# Mutating a nanobody against a bacterial DNA-binding protein

Target, a bacterial DNA-binding protein (possibly one domain of it): MDEPKMLDCLNKIRQVLKGMITREQVSDWAEIYVSSDDPEIDDDQVWDMLILLSGIDLKDSPHSYLHCADDLNDWIEKYQ

Starting nanobody, numbered sequentially rather than by an antibody scheme: QVQLQESGGGLVQAGGSLRLSCTTSGFTFGIVLLSWFRQAPGEEREFVGRINLLIGSIRYADSVKGRFTISRDNAKNTFYLQMNSLKTEDTAVYYCAAETRFSSDLYWGQGTQVTVSS

All structures here are computed, so every effect on binding is a prediction rather than a measurement.

## 1. Mutant R50E

The starting nanobody is the first parent, the design to beat. What happens when R50E reverses a charge in its CDR2?

Result: The mutant ranks far lower and is dropped. In the parent, Arg50 forms a salt bridge with target Asp71, lies against target Leu66 and hydrogen-bonds to that leucine's backbone. With glutamate, the nanobody cannot be placed reliably on the target. A short, acidic side chain probably loses both polar links and repels Asp71.

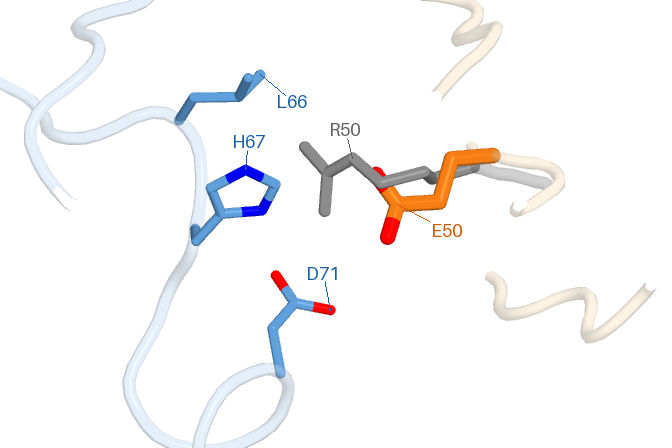
R50E is laid onto the parent's pose near target Leu66, His67 and Asp71, with the old side chain gray, the new one orange and target residues blue. In every panel, a dashed line is a polar contact in that particular model; the text counts only contacts that most of the models share.

## 2. Mutant S57I

How does the nanobody fare when S57I trades a small polar CDR2 residue for a branched hydrophobic one?

Result: S57I ranks higher, and this mutant becomes the parent. Ser57 has no consistent partner, whereas Ile57 rests against target Asp74, so the larger side chain may help by reaching that helix. Nearby, binder Ile55 gains contact with target Leu52 and stops packing against Lys78. Binder Val32 and Phe102 also loosen from target Ile51 and Val34, respectively.

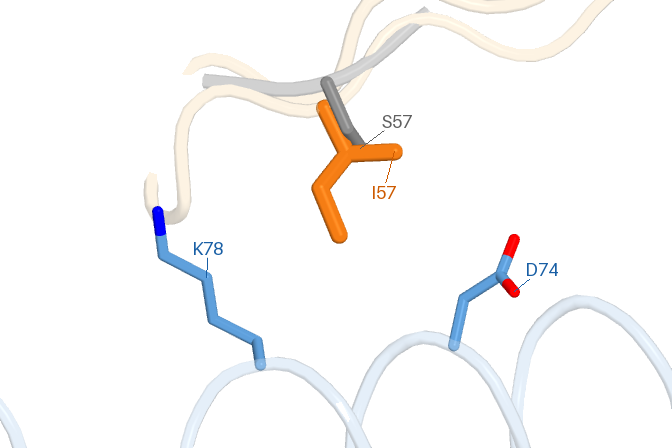
S57I is shown with target Asp74 and Lys78.

## 3. Mutant R50Y

Can an aromatic ring with a hydroxyl group stand in for the CDR2 arginine in R50Y?

Result: The mutation is expected to hurt badly, so Arg50 stays. The arginine's links to target Leu66 and Asp71 give way to a complex with no dependable arrangement. Tyrosine can donate a hydrogen bond, but it is rigid and uncharged, which likely makes it a poor partner for the aspartate.

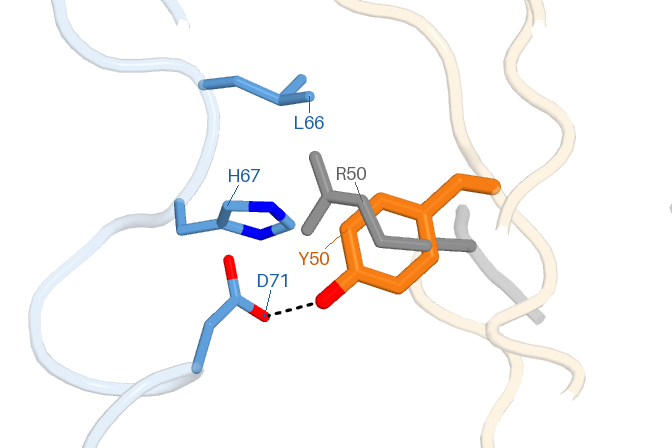
R50Y appears beside target Leu66, His67 and Asp71.

## 4. Mutant F102L

What does F102L do by replacing a ring in CDR3 with a smaller aliphatic side chain?

Result: The mutant ranks about level with the parent, which keeps Phe102. Both phenylalanine and leucine only graze target Val34, suggesting that the ring contributes little to this parent's interface.

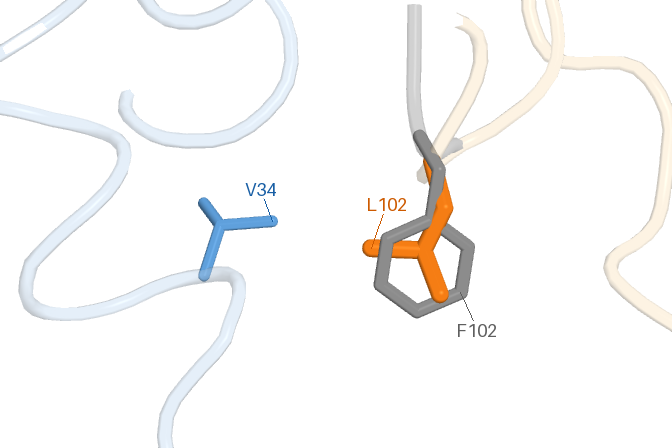
F102L is shown with target Val34.

## 5. Mutant V32W+N52G+I55V+R101F

V32W+N52G+I55V+R101F enlarges a CDR1 residue, shrinks two in CDR2 and removes a CDR3 charge. How does the combination compare with the parent?

Result: It ranks far lower, and none of it is kept. In the parent, Ile55 nestles among target Leu52, Trp75 and Tyr79 and makes a backbone hydrogen bond to Lys78, while binder Arg101 leans on target Ile51. Binder Val32 just brushes Ile51, as binder Asn52 does Leu52 and Trp75. The mutant has no trustworthy modeled placement. Crowding by tryptophan or reduced packing by valine could contribute, but no single mutation can be blamed.

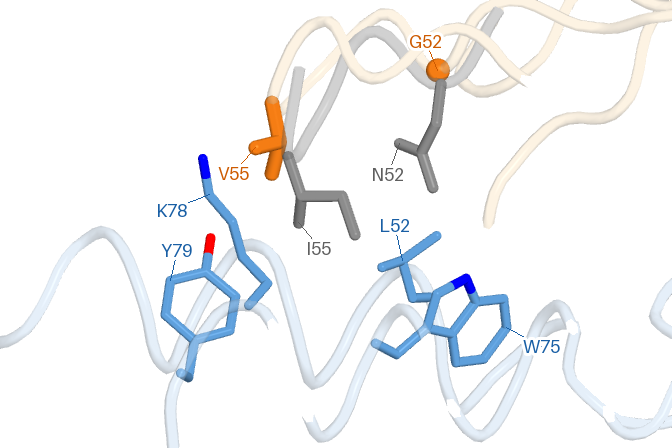
I55V and N52G are laid onto the parent's pose near target Leu52, Trp75, Lys78 and Tyr79.

## 6. Mutant L33Y

What follows when L33Y puts an aromatic side chain into CDR1?

Result: L33Y is expected to hurt severely and is discarded. Leu33 sits against target His67 in the parent, but with tyrosine the model settles on no convincing complex. One plausible reading is that the ring is too bulky for the space beside the histidine.

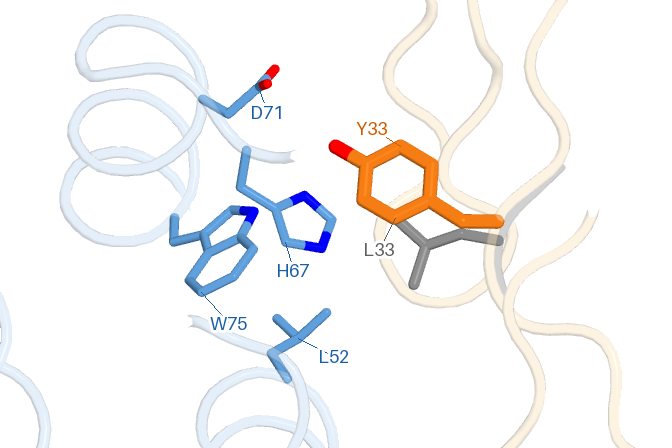
L33Y is drawn with target Leu52, His67, Asp71 and Trp75.

## 7. Mutant L106I

L106I exchanges a CDR3 leucine for its isomer. Where does this mutant rank?

Result: It ranks far below the parent, so Leu106 remains. The leucine contacts Asp60 and Leu66 in a target loop. In the mutant, the nanobody shifts its position, and Ile106 meets target Asp37 and Pro39 instead. Branching closer to the backbone may spoil the original fit, even though size and hydrophobicity are conserved.

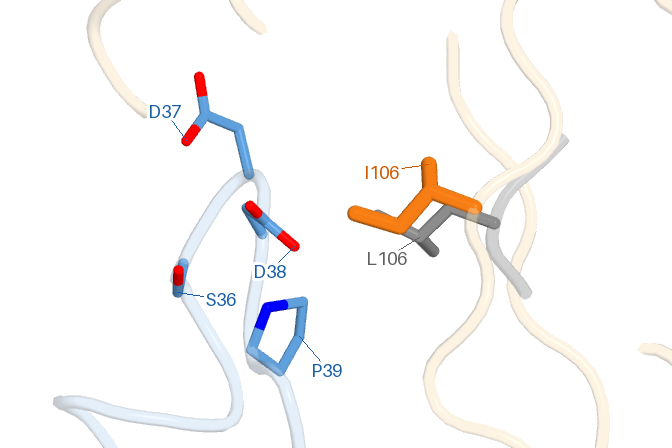
L106I is shown with the parent laid onto the new pose, near target Ser36, Asp37, Asp38 and Pro39.

## 8. Mutant R50Q

R50Q offers a neutral amide in place of the CDR2 arginine. What is the predicted effect?

Result: The mutation is expected to hurt greatly and is not adopted. Where Arg50 engages target Leu66 and Asp71, glutamine yields no reliable binding geometry. Its amide can donate hydrogen bonds, which suggests that this ability is insufficient without arginine's reach or charge.

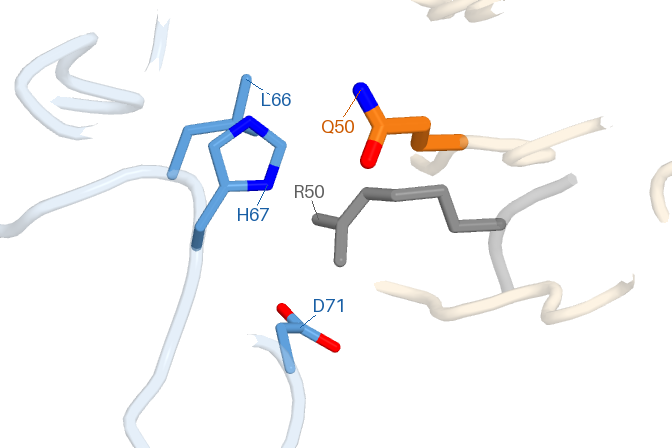
R50Q is pictured with target Leu66, His67 and Asp71.

## 9. Mutant I57N+E99A+R101F+L106A

How does the design respond to I57N+E99A+R101F+L106A, which makes a CDR2 position polar and puts two alanines and a ring into CDR3?

Result: The mutant ranks much lower, leaving the parent unchanged. Every replaced residue has a target partner: Ile57 meets Asp74, Glu99 touches Leu58 and hydrogen-bonds to His67, Arg101 lies along Ile51, and Leu106 contacts Asp60 and Leu66. Without them, the nanobody's placement becomes uncertain. Disturbing so much of the interface at once is the likely cause, though the individual effects cannot be separated.

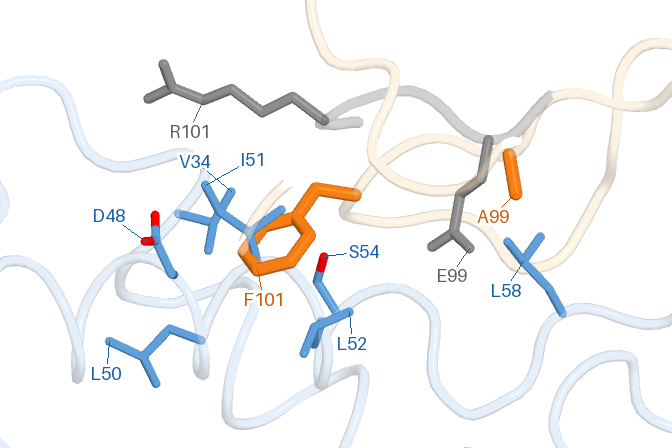
E99A and R101F are laid onto the parent's pose among target residues including Val34, Ile51 and Leu58.

## 10. Mutant I55L

I55L moves the branch point of a hydrophobic CDR2 side chain. How does it compare with the parent?

Result: The mutation is expected to help and is carried forward with S57I. Like isoleucine, Leu55 fits against target Leu52, Trp75 and Tyr79 and makes a backbone hydrogen bond to Lys78. The unchanged contacts do not explain the gain, although leucine's shape may suit this hydrophobic patch better.

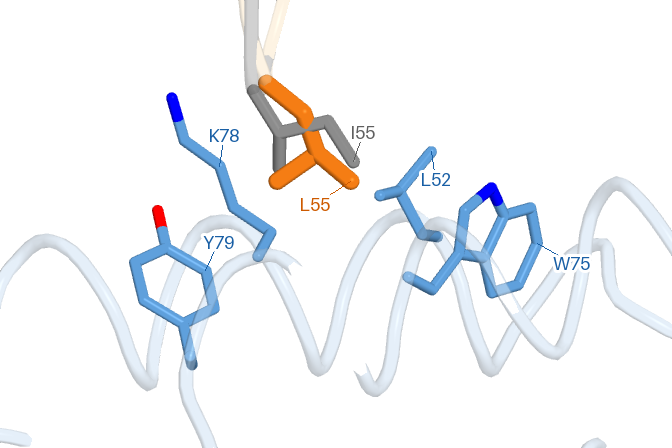
I55L is shown among target Leu52, Trp75, Lys78 and Tyr79.

## 11. Mutant E99L

What happens when E99L turns an acidic CDR3 residue into a hydrophobic one?

Result: The mutant ranks far lower, and Glu99 is retained. Leu99 preserves the contact with target Leu58 but cannot reproduce glutamate's hydrogen bond to target His67. In the binder's framework, Phe37 also loses target Leu66, and Trp108 loses target Asp60. Depriving His67 of its polar partner may loosen the fit along this whole loop.

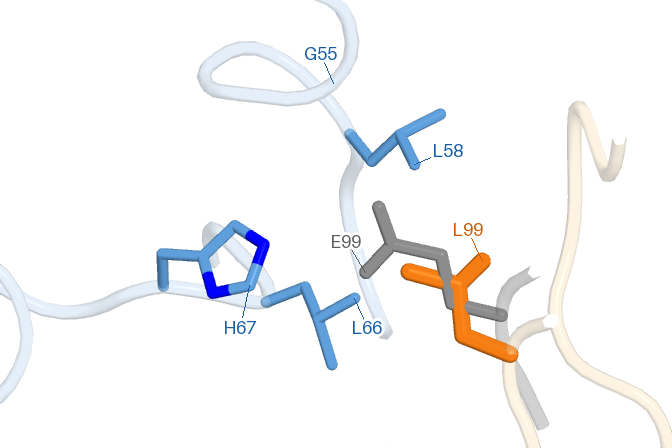
E99L appears with target Gly55, Leu58, Leu66 and His67.

## 12. Mutant R50L

With R50L, a purely hydrophobic side chain takes the CDR2 position next to target Leu66. How does it fare?

Result: R50L is expected to hurt heavily and is set aside. No credible bound arrangement emerges. Leucine could in principle touch Leu66, but it can supply neither arginine's hydrogen bond to that backbone nor the salt bridge to target Asp71, so nonpolar contact alone seems inadequate.

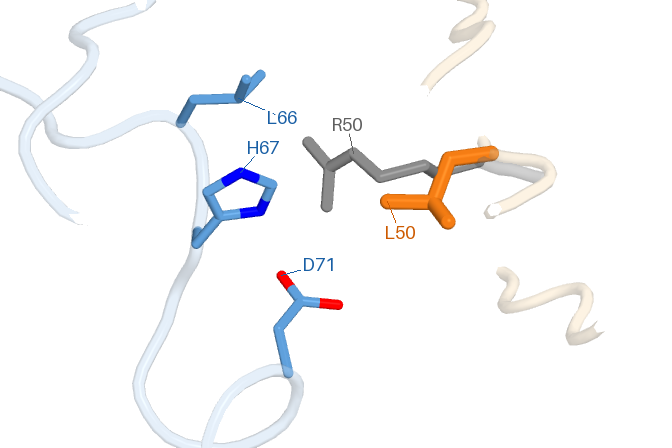
R50L is laid onto the parent's pose beside target Leu66, His67 and Asp71.

## 13. Mutant L55D

What is the effect of L55D, which places a short acidic side chain in CDR2?

Result: This mutant ranks much lower, so the parent keeps Leu55. The leucine lies among target Leu52, Trp75 and Tyr79, with its backbone bonded to Lys78, whereas the aspartate mutant cannot be positioned with confidence. Burying a charge in that patch would probably cost both hydrophobic packing and favorable interactions with water.

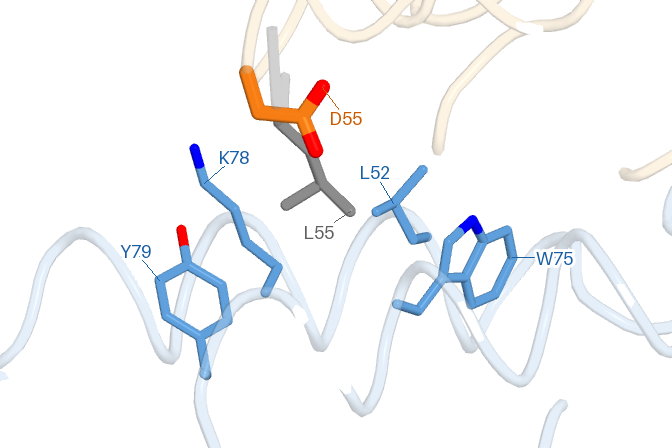
L55D is laid onto the parent's pose near target Leu52, Trp75, Lys78 and Tyr79.

## 14. Mutant L33E

L33E replaces a CDR1 leucine with a flexible acidic residue. Where does it rank?

Result: It ranks higher and becomes the new parent. Leu33 touches target Leu52 and His67, while Glu33 instead hydrogen-bonds to His67. Binder Glu99 gives up its own hydrogen bond to that histidine, so the bond changes hands. Position 33 may be the better place from which to offer His67 a polar partner.

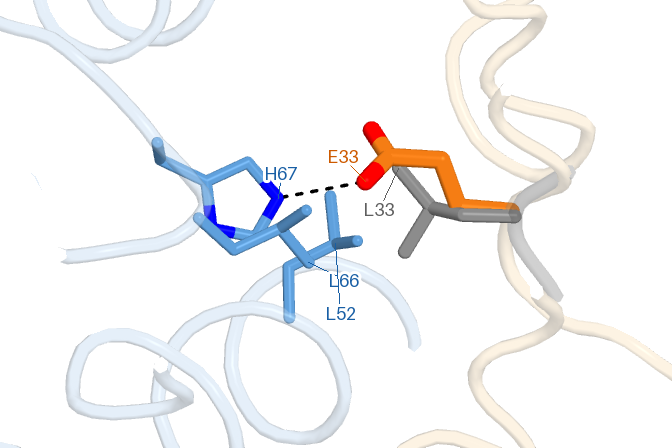
L33E is drawn beside target Leu52, Leu66 and His67.

## 15. Mutant S104K

How does S104K, adding a long, positively charged side chain to CDR3, affect the ranking?

Result: The ranking is essentially unchanged, and the parent stays. Ser104 only skims target Leu58, whereas Lys104 forms a salt bridge with target Glu31. The attraction may be offset by the cost of restraining lysine and stripping water from the charges, so a new contact need not improve predicted binding.

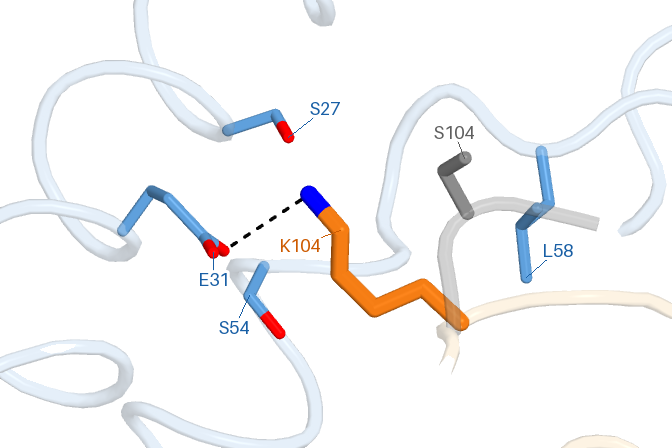
S104K is shown with target Ser27, Glu31, Ser54 and Leu58.

## 16. Mutant D105E

D105E lengthens an acidic CDR3 side chain by one carbon. What does that do?

Result: It is expected neither to help nor to hurt, and is not kept. Aspartate and glutamate both make only glancing contact with target Leu58, so the extra reach apparently finds nothing useful.

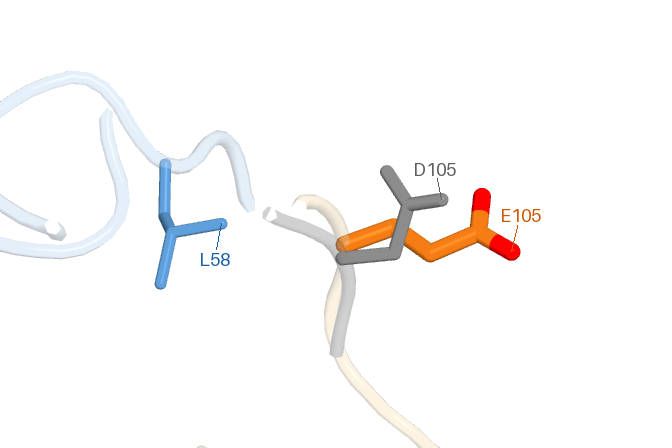
D105E is pictured near target Leu58.

## 17. Mutant T28V+V32I+G56D+S104K

T28V+V32I+G56D+S104K makes CDR1 more hydrophobic and adds a charge to each of CDR2 and CDR3. How does this set fare?

Result: The mutant ranks higher, and all four mutations pass into the parent. Ile32 contacts target Ile51, as Val32 does, and binder positions 28 and 56 have no consistent target contact before or after. Lys104, like the serine, merely brushes target Leu58, without the salt bridge seen in mutant 15. Elsewhere, binder Glu33 gains packing against target His67.

S104K alone makes no clear difference, so the benefit probably involves the other mutations or the combination. The contacts do not reveal which.

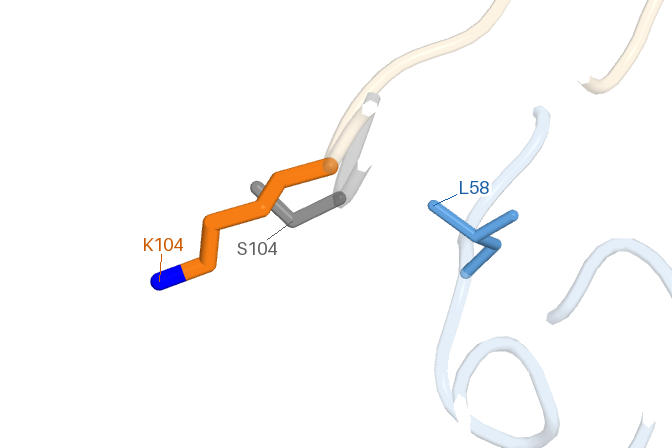
S104K is shown beside target Leu58.

## 18. Mutant R50M

Methionine is long and flexible but uncharged. What happens when R50M puts it in CDR2?

Result: The mutant ranks lower, and Arg50 stays. Arginine hydrogen-bonds to the backbone of target Leu66 and both touches and forms a salt bridge with target Asp71, while Met50 scarcely reaches Asp71. Binder Glu33 also loses its hydrogen bond and packing with target His67, which bonds to binder Glu99 again, and binder Leu55 loses its packing against target Lys78.

The missing polar links are again the likely cause. The drop is smaller than for the other Arg50 replacements, but the parent differs too, so methionine is not necessarily better tolerated.

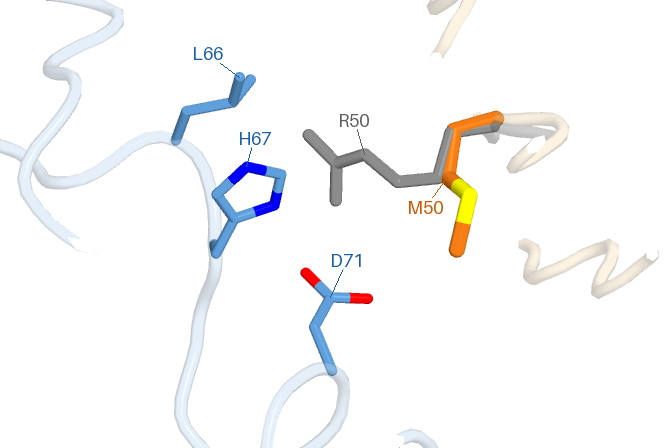
R50M appears with target Leu66, His67 and Asp71.

## What this target wants from a binder

The best design overall is mutant 17, which carries T28V+V32I+L33E+I55L+G56D+S57I+S104K relative to the start. It ranks far higher than the starting nanobody, and its interface is predicted with confidence.

Final sequence: QVQLQESGGGLVQAGGSLRLSCTTSGFVFGIIELSWFRQAPGEEREFVGRINLLLDIIRYADSVKGRFTISRDNAKNTFYLQMNSLKTEDTAVYYCAAETRFSKDLYWGQGTQVTVSS

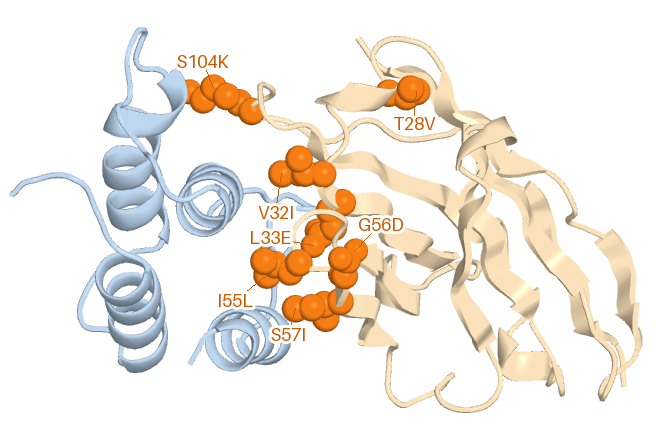
The whole final complex is shown with the target pale blue, the binder pale orange and side chains that differ from the start as orange spheres.

The predictions favor positive charge facing the target's acidic helix. Binder Arg50 and Arg59 both form salt bridges with target Asp71, and Arg50 also bonds to the backbone of target Leu66. Every tested replacement of Arg50 ranks lower, whether acidic, aromatic, polar or hydrophobic. Along the same helix, isoleucine is preferred to serine at binder position 57, against target Asp74.

For the hydrophobic patch of target Met49, Leu52, Trp75 and Tyr79, the models favor leucine at binder position 55. Binder Ile32, Asn52, Leu54 and Arg101 cover the adjoining surface around target Ile51 and Leu52, although none is tested alone.

At the target loop, the predictions favor a glutamate that hydrogen-bonds to His67, supplied in the best design by binder Glu33, with binder Glu99 kept against target Leu58. Binder Leu106 and the framework residues Phe37, Arg45 and Trp108 gather around target Asp60.

Besides replacing Arg50, the changes predicted to hurt are aspartate at binder position 55, tyrosine at 33, leucine at 99 and isoleucine at 106. The single mutations tried at 102, 104 and 105 make little difference. At closely fitted positions, shape appears to matter alongside chemical class, since leucine ranks above its isomer isoleucine at both 55 and 106.